Q: The target is a bacterial peptidase M15C domain-containing protein, with this sequence: MTMFSKSHITPSVFDRIKGLSFKDNCTVPLDTLMYLTVPHYNFDNKTEAGEIIVNTAIADAVLDIFKELFEKRYPIEHIRLIDEYMADDDMSMEANNSSAFNFRTIAGTDRLSRHATGLAIDINPLYNPYVMGNVVQPQSGRPYVDRSLDFPHKITHDDDCFKAFSRHGFSWGGDWGDRKDYQHFEIAI

The starting design is an 86-residue minibinder: MYGFIRLTDEELEKIAEQIREYFKDDVEVEIDYDKNLIKLYKDGKFEMALKELKEDDGPISRLYRRLDDKSYVFIFRGDNVEIEEL

Modelled complex:
């Protein structure tokens, strides 16, 4: 059984992320990133070995969150480094991949995403889409935009995922004003 | 420095066929010609994407991927791909 663990980015992990999530122009120091292994229950109620890179400052909190979710058998389909999807957010979300670190700006701006410093985590993005006006990401998440509907894997304030992240000081993108990002948890530190 | 390598349609088709030969009926292989990459599906679910990435001063592109509790490395050399189970 895979163990909950953390480590600094090793050369072998760096080989997997270089040129993808850790881009050539990445301004984030490599030593501020932490590689975590986090077992989780998938949508078939089987355990999978998850991998996620987060900021060192939140690594222990993130491990505790995933331990709590594991104890509750909270279903998460995939926890894979976004590099398996060529660091493409749309492909990762379409695969329903939960992920964190990806060095990028917020679309249409010069500002770094909270994912760019490993301070944001997306959970089950297919069922918890980003919504702004007519824009839905991932596009396959369109059936899940109306949160008044009953469907599985919906993150709400009563959800165990929300509660776990909230207890560790994360804010939820589903509480944003002019746009909603129902998959998204981030922390200001 | 890393850069994505754009392949011709014919090169993508050759690589896709080599992936099909390696995995047989365990995966479905789809070419996304617009994004210039290859997608793998298992049982109708999207599993991974593969696109050649090359270092300016380094060797060929190596992509590490997981499928069904196994790990693989995909090694791209032009229109050829070598696949190794780790």
């Amino acid at each position: 059984m895979t163990m909950f663990s953390k480590s600094h980015i090793t050369p072998s992990v760096f080989d997997r992320i270089k040129g993808l999530s850790f881009k050539d122009n990445c301004t984030v120091p490599l030593d501020t990133l932490m590689y975590l292994t986090v077992p989780h229950y998938n949508f078939d109620n089987k355990t999978e070995a998850g991998e996620i890179i987060v900021n060192t400052a939140i690594a222990d909190a993130v491990l505790d969150i995933f331990k709590e979710l594991f104890e509750k058998r909270y279903p998460i389909e995939h926890i894979r480094l976004i590099d398996e999807y060529m660091a493409d957010d749309d492909m990762s979300m379409e695969a329903n991949n939960s992920s964190a670190f990806n060095f990028r700006t917020i679309a249409g701006t010069d500002r770094l995403s909270r994912h760019a410093t490993g301070l944001a985590i997306d959970i089950n993005p297919l069922y918890n889409p980003y919504v702004m006006g007519n824009v839905v990401q991932p596009q396959s998440g369109r059936p899940y935009v109306d949160r008044s509907l009953d469907f599985p894997h919906k993150i709400t304030h009563d959800d165990d995922c929300f509660k776990a992240f909230s207890r560790h000081g994360f804010s939820w993108g589903g509480d944003w004003g002019d746009r909603k990002d129902y998959q998204h948890f981030e922390i200001a530190i | 420095m890393y850069g994505f390598i754009r392949l011709t349609d014919e090169e993508l088709e050759k690589i896709a066929e080599q992936i099909r030969e390696y995995f047989k009926d365990d995966v479905e292989v789809e070419i996304d010609y617009d994004k210039n990459l290859i997608k793998l599906y298992k049982d109708g679910k999207f599993e991974m994407a593969l696109k050649e990435l090359k270092e300016d001063d380094g060797p060929i592109s190596r992509l590490y991927r997981r499928l069904d509790d196994k790990s693989y490395v995909f090694i791209f050399r032009g229109d050829n791909v070598e696949i190794e189970e780790l």

Where do the two meet?

A: Every structure and outcome here is a prediction from modelled complexes, not a measurement. The binder uses mainly its strands to cover target helices and loops. Its Phe4, Leu53 and Leu63 gather around the target's Leu20 and Met86, while its Leu37, Phe46 and Ala49 meet the target's Met91. Salt bridges join binder Glu47 to target Arg80, binder Arg66 to target Glu51, and binder Lys45 to target Glu77.

Q: Take each binder mutant against the best design so far, the parent. Does histidine in place of Arg66 make the association less stable?

A: Yes, it is predicted to be less stable. Arg66, on a strand, pairs with the target's Glu51 and hydrogen-bonds to the backbone of target Ala49, though it lies near the like-charged target Arg80. The mutant has no reliable placement. Histidine is shorter and mostly neutral, so it probably cannot maintain the salt bridge.

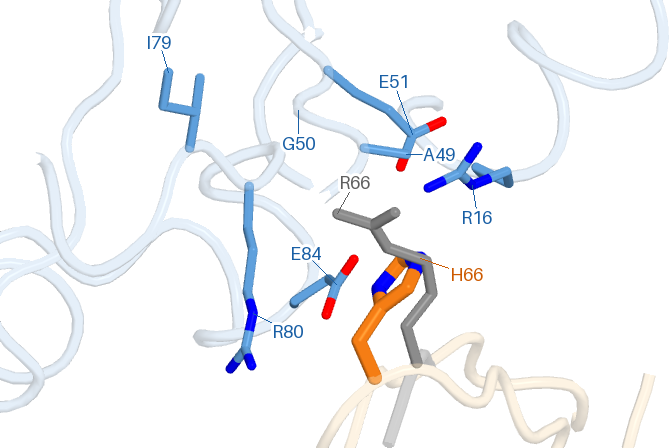
Histidine (orange) in place of binder Arg66 (gray), with target residues in blue, including Ala49, Glu51 and Arg80. Here and below, any dashes link polar atoms that lie close in one sampled model; some don't hold up in repeat predictions, and the text doesn't count them.

Q: Assume serine in place of Thr8. Is binding predicted to drop?

A: No, it is predicted to rise, and this mutant becomes the parent. Neither residue keeps steady contact with the target from this loop, so the contacts do not explain the gain.

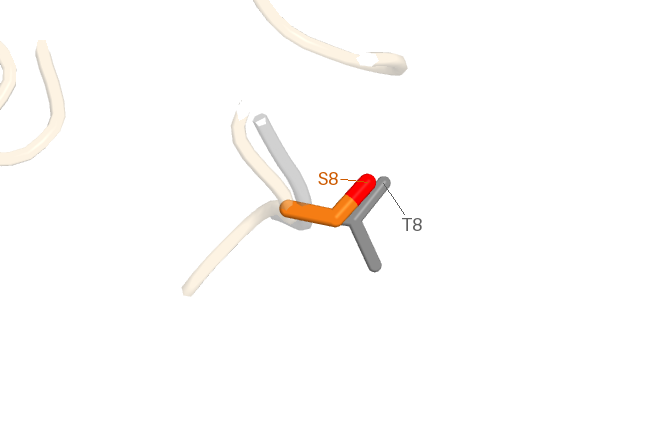
Serine in place of binder Thr8, with no target residue close enough to draw.

Q: Is the mutant with lysine in place of Leu53 the better binder?

A: No, it is predicted to be worse. Leu53, on a strand, rests against the target's Leu20. Lysine keeps that contact and adds a hydrogen bond to the backbone of target Asp15. Elsewhere, binder Arg66 settles against target Arg80, but binder Glu47 loses its salt bridge and backbone hydrogen bond to that arginine, and binder Ala49 loses its backbone bond to target Glu84. Those losses may outweigh the additions.

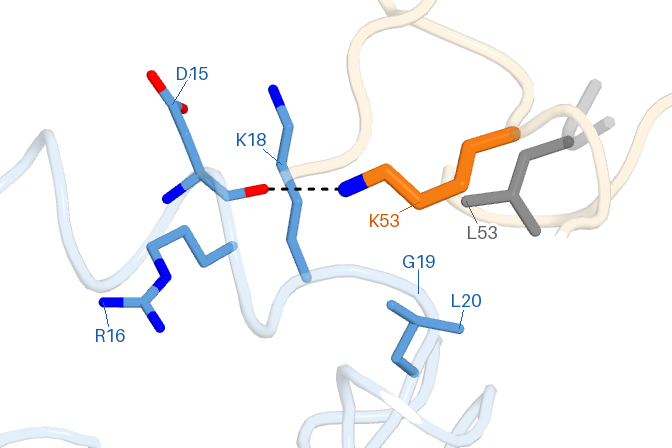
Lysine in place of binder Leu53, near target Asp15, Gly19 and Leu20.

Q: Phenylalanine in place of Arg66: gain, loss or wash?

A: A large predicted loss. In the parent, arginine lies against target Glu51, pairs with its charge and bonds to the backbone of target Ala49. A phenyl ring offers neither charge nor hydrogen-bond donors, which may be why no dependable binding arrangement emerges.

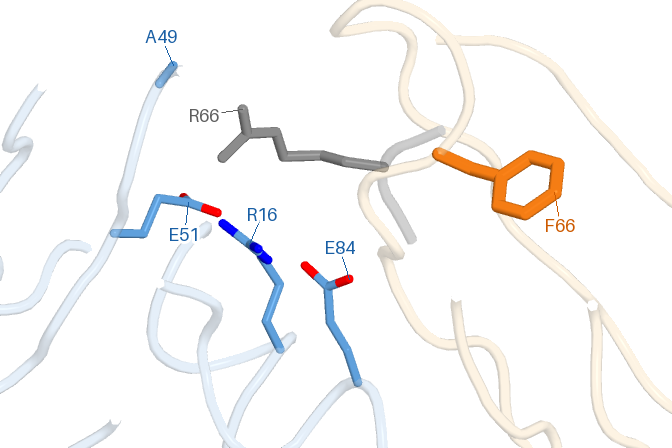
Phenylalanine in place of binder Arg66, overlaid on the parent's pose, with target Arg16, Ala49, Glu51 and Glu84.

Q: What does leucine in place of Lys35 do to affinity?

A: It sharply reduces predicted affinity. In this parent, Lys35 reaches from a loop to form a salt bridge with the target's Asp88. The mutant's position on the target is uncertain, but trading a complementary charge for a hydrocarbon is a plausible cause.

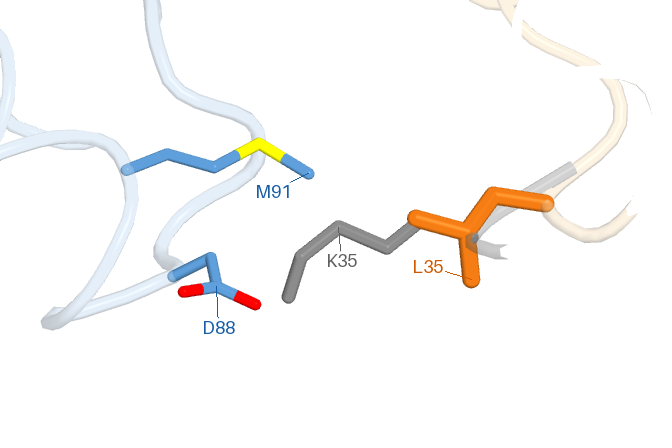
Leucine in place of binder Lys35, with target Asp88 and Met91.

Q: Could phenylalanine in place of Leu63 give a tighter hold?

A: No, the computed hold is much looser. Leu63 sits on a strand against the target's Met86, and the mutant cannot be placed with confidence. Both side chains are hydrophobic, so the trouble is probably shape: a larger, rigid ring may not fit where leucine does.

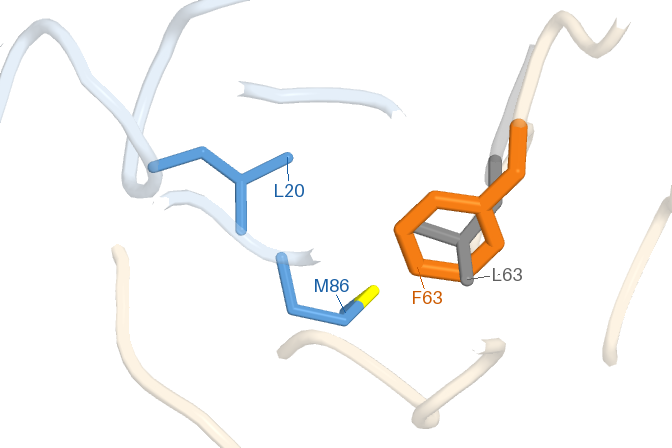
Phenylalanine in place of binder Leu63, with target Leu20 and Met86.

Q: Does leucine in place of Phe4 make the association less stable?

A: Yes, far less stable in the prediction. From the first strand, Phe4 touches both Leu20 and Met86 of the target. The mutant yields no trustworthy complex. The smaller leucine may be unable to span those two side chains as the ring does.

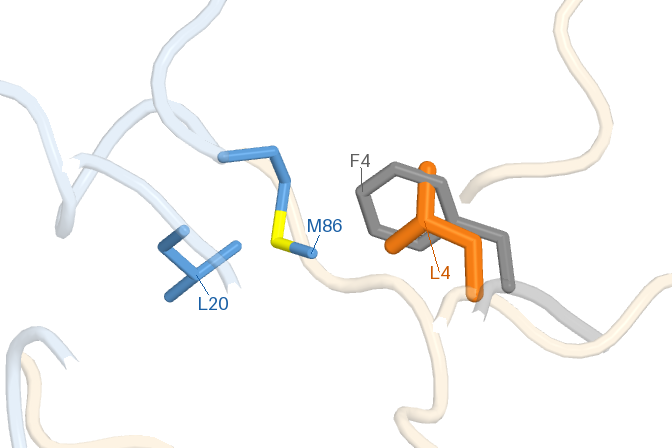
Leucine in place of binder Phe4, with target Leu20 and Met86.

Q: With phenylalanine in place of Met1, is binding expected to drop?

A: Yes, it is predicted to drop. Met1, at the binder's amino terminus, leans on the target's Asp24, while the mutant's placement is unresolved. A flexible chain may suit that acidic neighbour better than a ring does, though this contact is thin evidence.

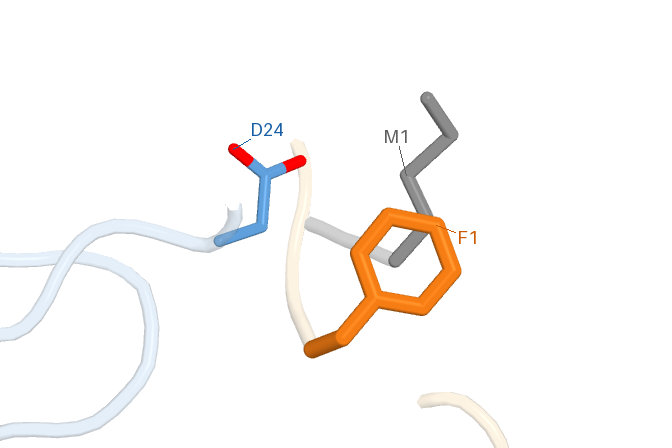
Phenylalanine in place of binder Met1, with target Asp24.

Q: Does asparagine in place of Asp69 make a better binder?

A: Yes, it is predicted to be far better, and it joins Ser8 in the parent. Asp69, in a loop, has no lasting target contact, and asparagine only grazes target Ala49. Binder Leu53 gains contact with target Gly19, while binder Arg66 stops lying against target Glu51 but keeps the salt bridge. Removing a negative charge may help near a site rich in acidic residues, but the contacts hardly account for so large a gain.

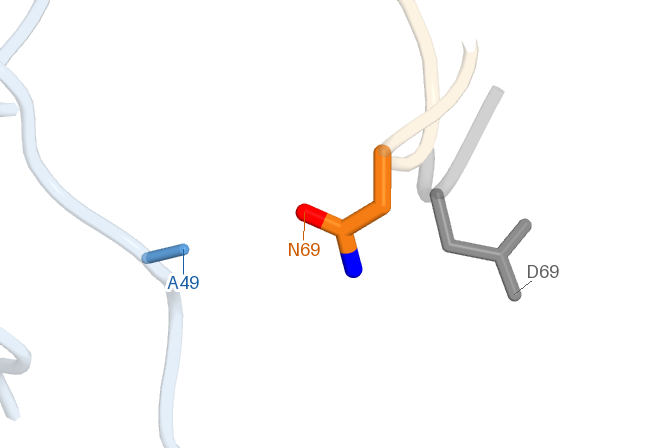
Asparagine in place of binder Asp69, with target Ala49.

Q: On this new parent, is phenylalanine in place of Arg66 a gain, a loss or a wash?

A: Again a large predicted loss. Arg66 now lies against the target's Arg16 despite their like charges, makes a backbone hydrogen bond to target Glu84 and still pairs with target Glu51. The mutant has no convincing docked position. That salt bridge is common to every parent in which Arg66 is replaced, so losing it is the likeliest shared cause.

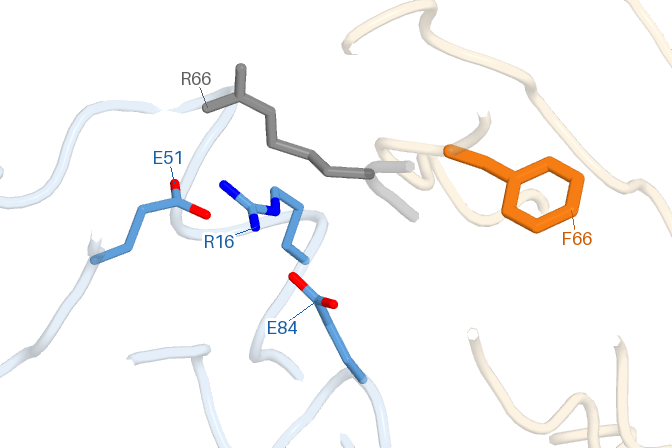
Phenylalanine in place of binder Arg66, with target Arg16, Glu51 and Glu84.

Q: How does histidine in place of Ser71 affect affinity?

A: Predicted affinity falls steeply. Neither residue at this strand position steadily touches the target, yet contacts shift elsewhere. Binder Arg66 gives up target Arg16 and Glu84, bonds to the backbone of target Ala49 and approaches the like-charged target Arg80. Binder Ala49 loses target Tyr85, and binder Arg65 gains a bond to the backbone of target Glu84. The bulkier histidine may act indirectly, by changing how the strands sit.

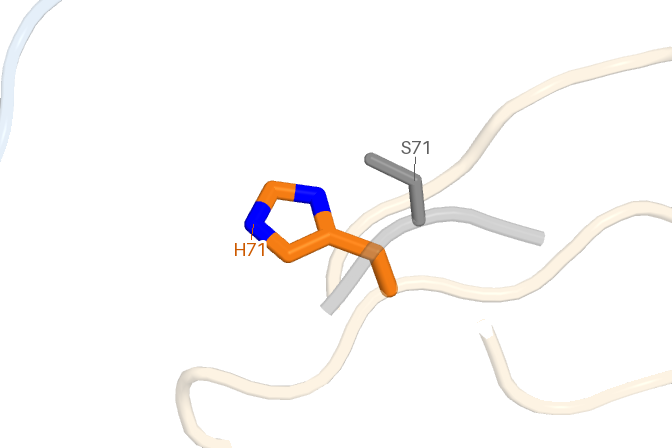
Histidine in place of binder Ser71, with no target residue close enough to draw.

Q: Could phenylalanine in place of Leu67 tighten the hold?

A: Yes, the modelled hold is tighter, and the substitution is carried forward with Ser8 and Asn69. This strand position has no steady target contact before or after, but binder Phe46 gains a backbone hydrogen bond to target Tyr85. The ring may help by adjusting the binder's own packing.

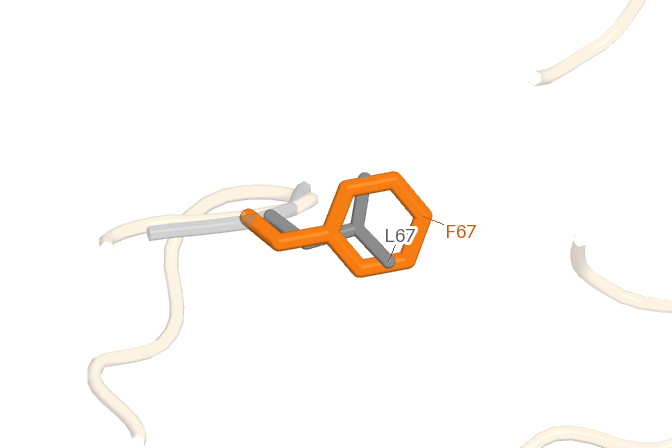
Phenylalanine in place of binder Leu67, with no target residue close enough to draw.

Q: Does glutamate in place of Leu50 destabilize the association?

A: Yes, predicted stability falls greatly. Leu50 only brushes the target's Met86, but it shares a strand with the binder's interface residues Phe46, Glu47 and Ala49. The mutant finds no reliable pose. A nonpolar side chain may be needed to support that strand.

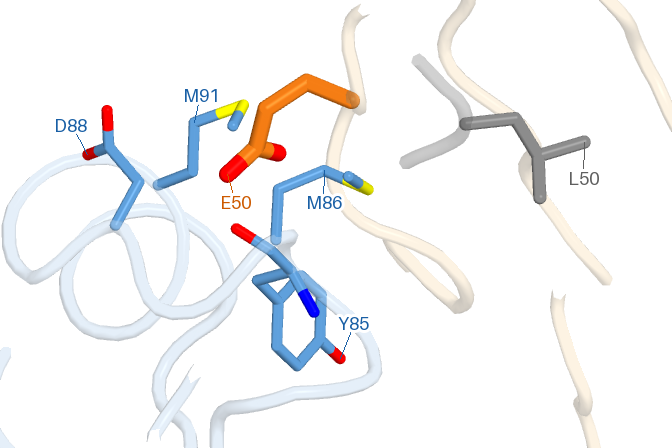
Glutamate in place of binder Leu50, overlaid on the parent's pose, with target Tyr85, Met86, Asp88 and Met91.

Q: Suppose phenylalanine in place of Arg65. Is binding predicted to drop?

A: Yes, it is predicted to drop a long way. From its strand, Arg65 hydrogen-bonds to the backbone of target Asp83 and lies along target Glu84. The mutant's binding geometry is uncertain, but a ring cannot donate that bond and probably suits this acidic stretch poorly.

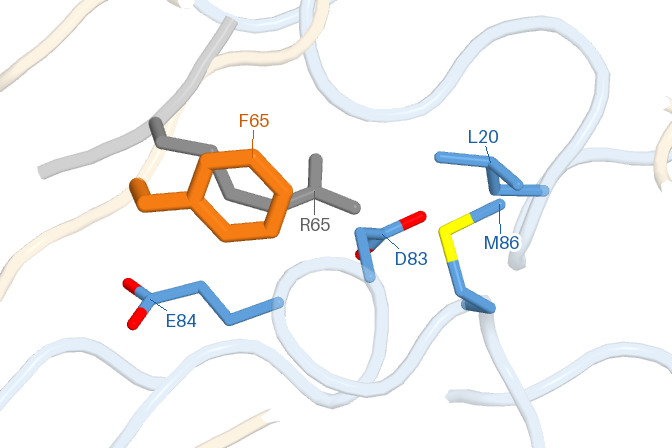
Phenylalanine in place of binder Arg65, with target Leu20, Asp83, Glu84 and Met86.

Q: Is the mutant with glutamine in place of Leu50 the better binder?

A: No, it is predicted to be far worse. Where leucine lightly touches target Met86, glutamine gives no dependable complex to inspect. Since glutamine is neutral, charge alone cannot explain both results here. Loss of leucine's hydrophobic packing, perhaps within the binder, fits both.

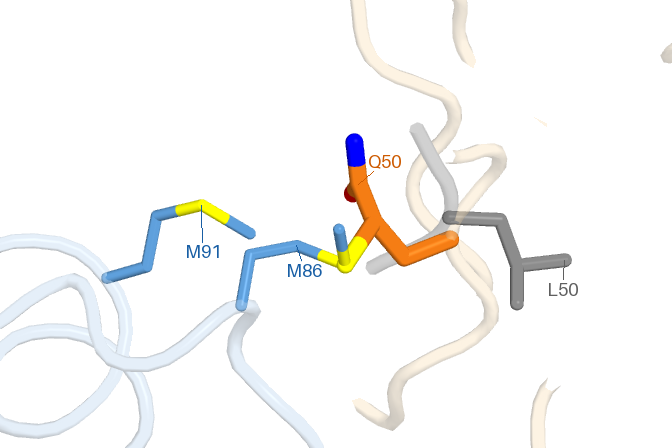
Glutamine in place of binder Leu50, with target Met86 and Met91.

Q: Aspartate in place of Glu47: gain, loss or wash?

A: A large computed loss. Aspartate keeps this strand position's salt bridge to target Arg80 and its backbone hydrogen bonds to target Arg80 and Tyr85. Binder Phe46 even gains contact with target Glu94, and binder Arg65 a bond to the backbone of target Glu84. However, binder Tyr2 loses target Gly19 and Asp24, including its backbone bond to the latter. The shorter side chain may preserve its salt bridge by shifting the binder at Tyr2's expense.

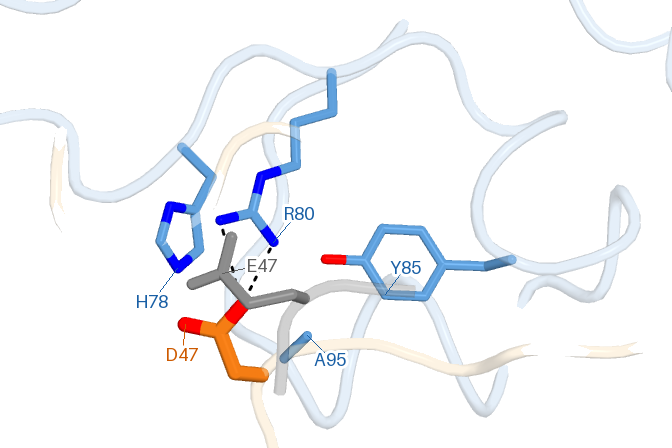
Aspartate in place of binder Glu47, with target His78, Arg80, Tyr85 and Ala95.

Q: Which design is best overall?

A: The one with serine in place of Thr8, phenylalanine in place of Leu67 and asparagine in place of Asp69. It is predicted to bind far better than the start, with a confidently modelled interface: MYGFIRLSDEELEKIAEQIREYFKDDVEVEIDYDKNLIKLYKDGKFEMALKELKEDDGPISRLYRRFDNKSYVFIFRGDNVEIEEL

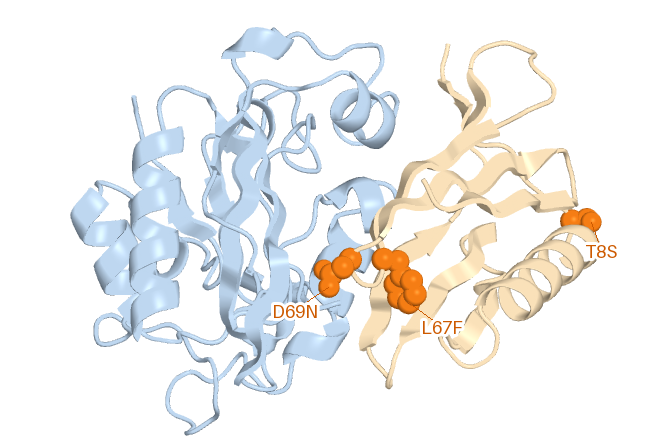
The final complex, with the target pale blue, the binder pale orange, and binder Ser8, Phe67 and Asn69 as orange spheres.

Q: So what does this target want from a binder?

A: The predictions favor closely fitted hydrophobic side chains over the target's Leu20 and Met86: a ring at binder position 4 and leucines at 53 and 63. Binder Leu37, Phe46 and Ala49 cover target Met91, and binder Tyr2 meets target Lys18, Gly19 and Asp24, though no substitution tests those positions.

Around them, the predictions favor long, charged side chains: binder Arg66 for target Glu51, Arg65 for the backbone of target Asp83, Glu47 for target Arg80, and Lys35, although its bridge to target Asp88 is not among the final contacts. They argue against replacing those arginines with rings, shortening Glu47, making Leu50 polar, enlarging Ser71 or putting phenylalanine at position 1. All the predicted gains come from positions with little or no target contact, which favors keeping the contact residues and refining those outside the interface one at a time.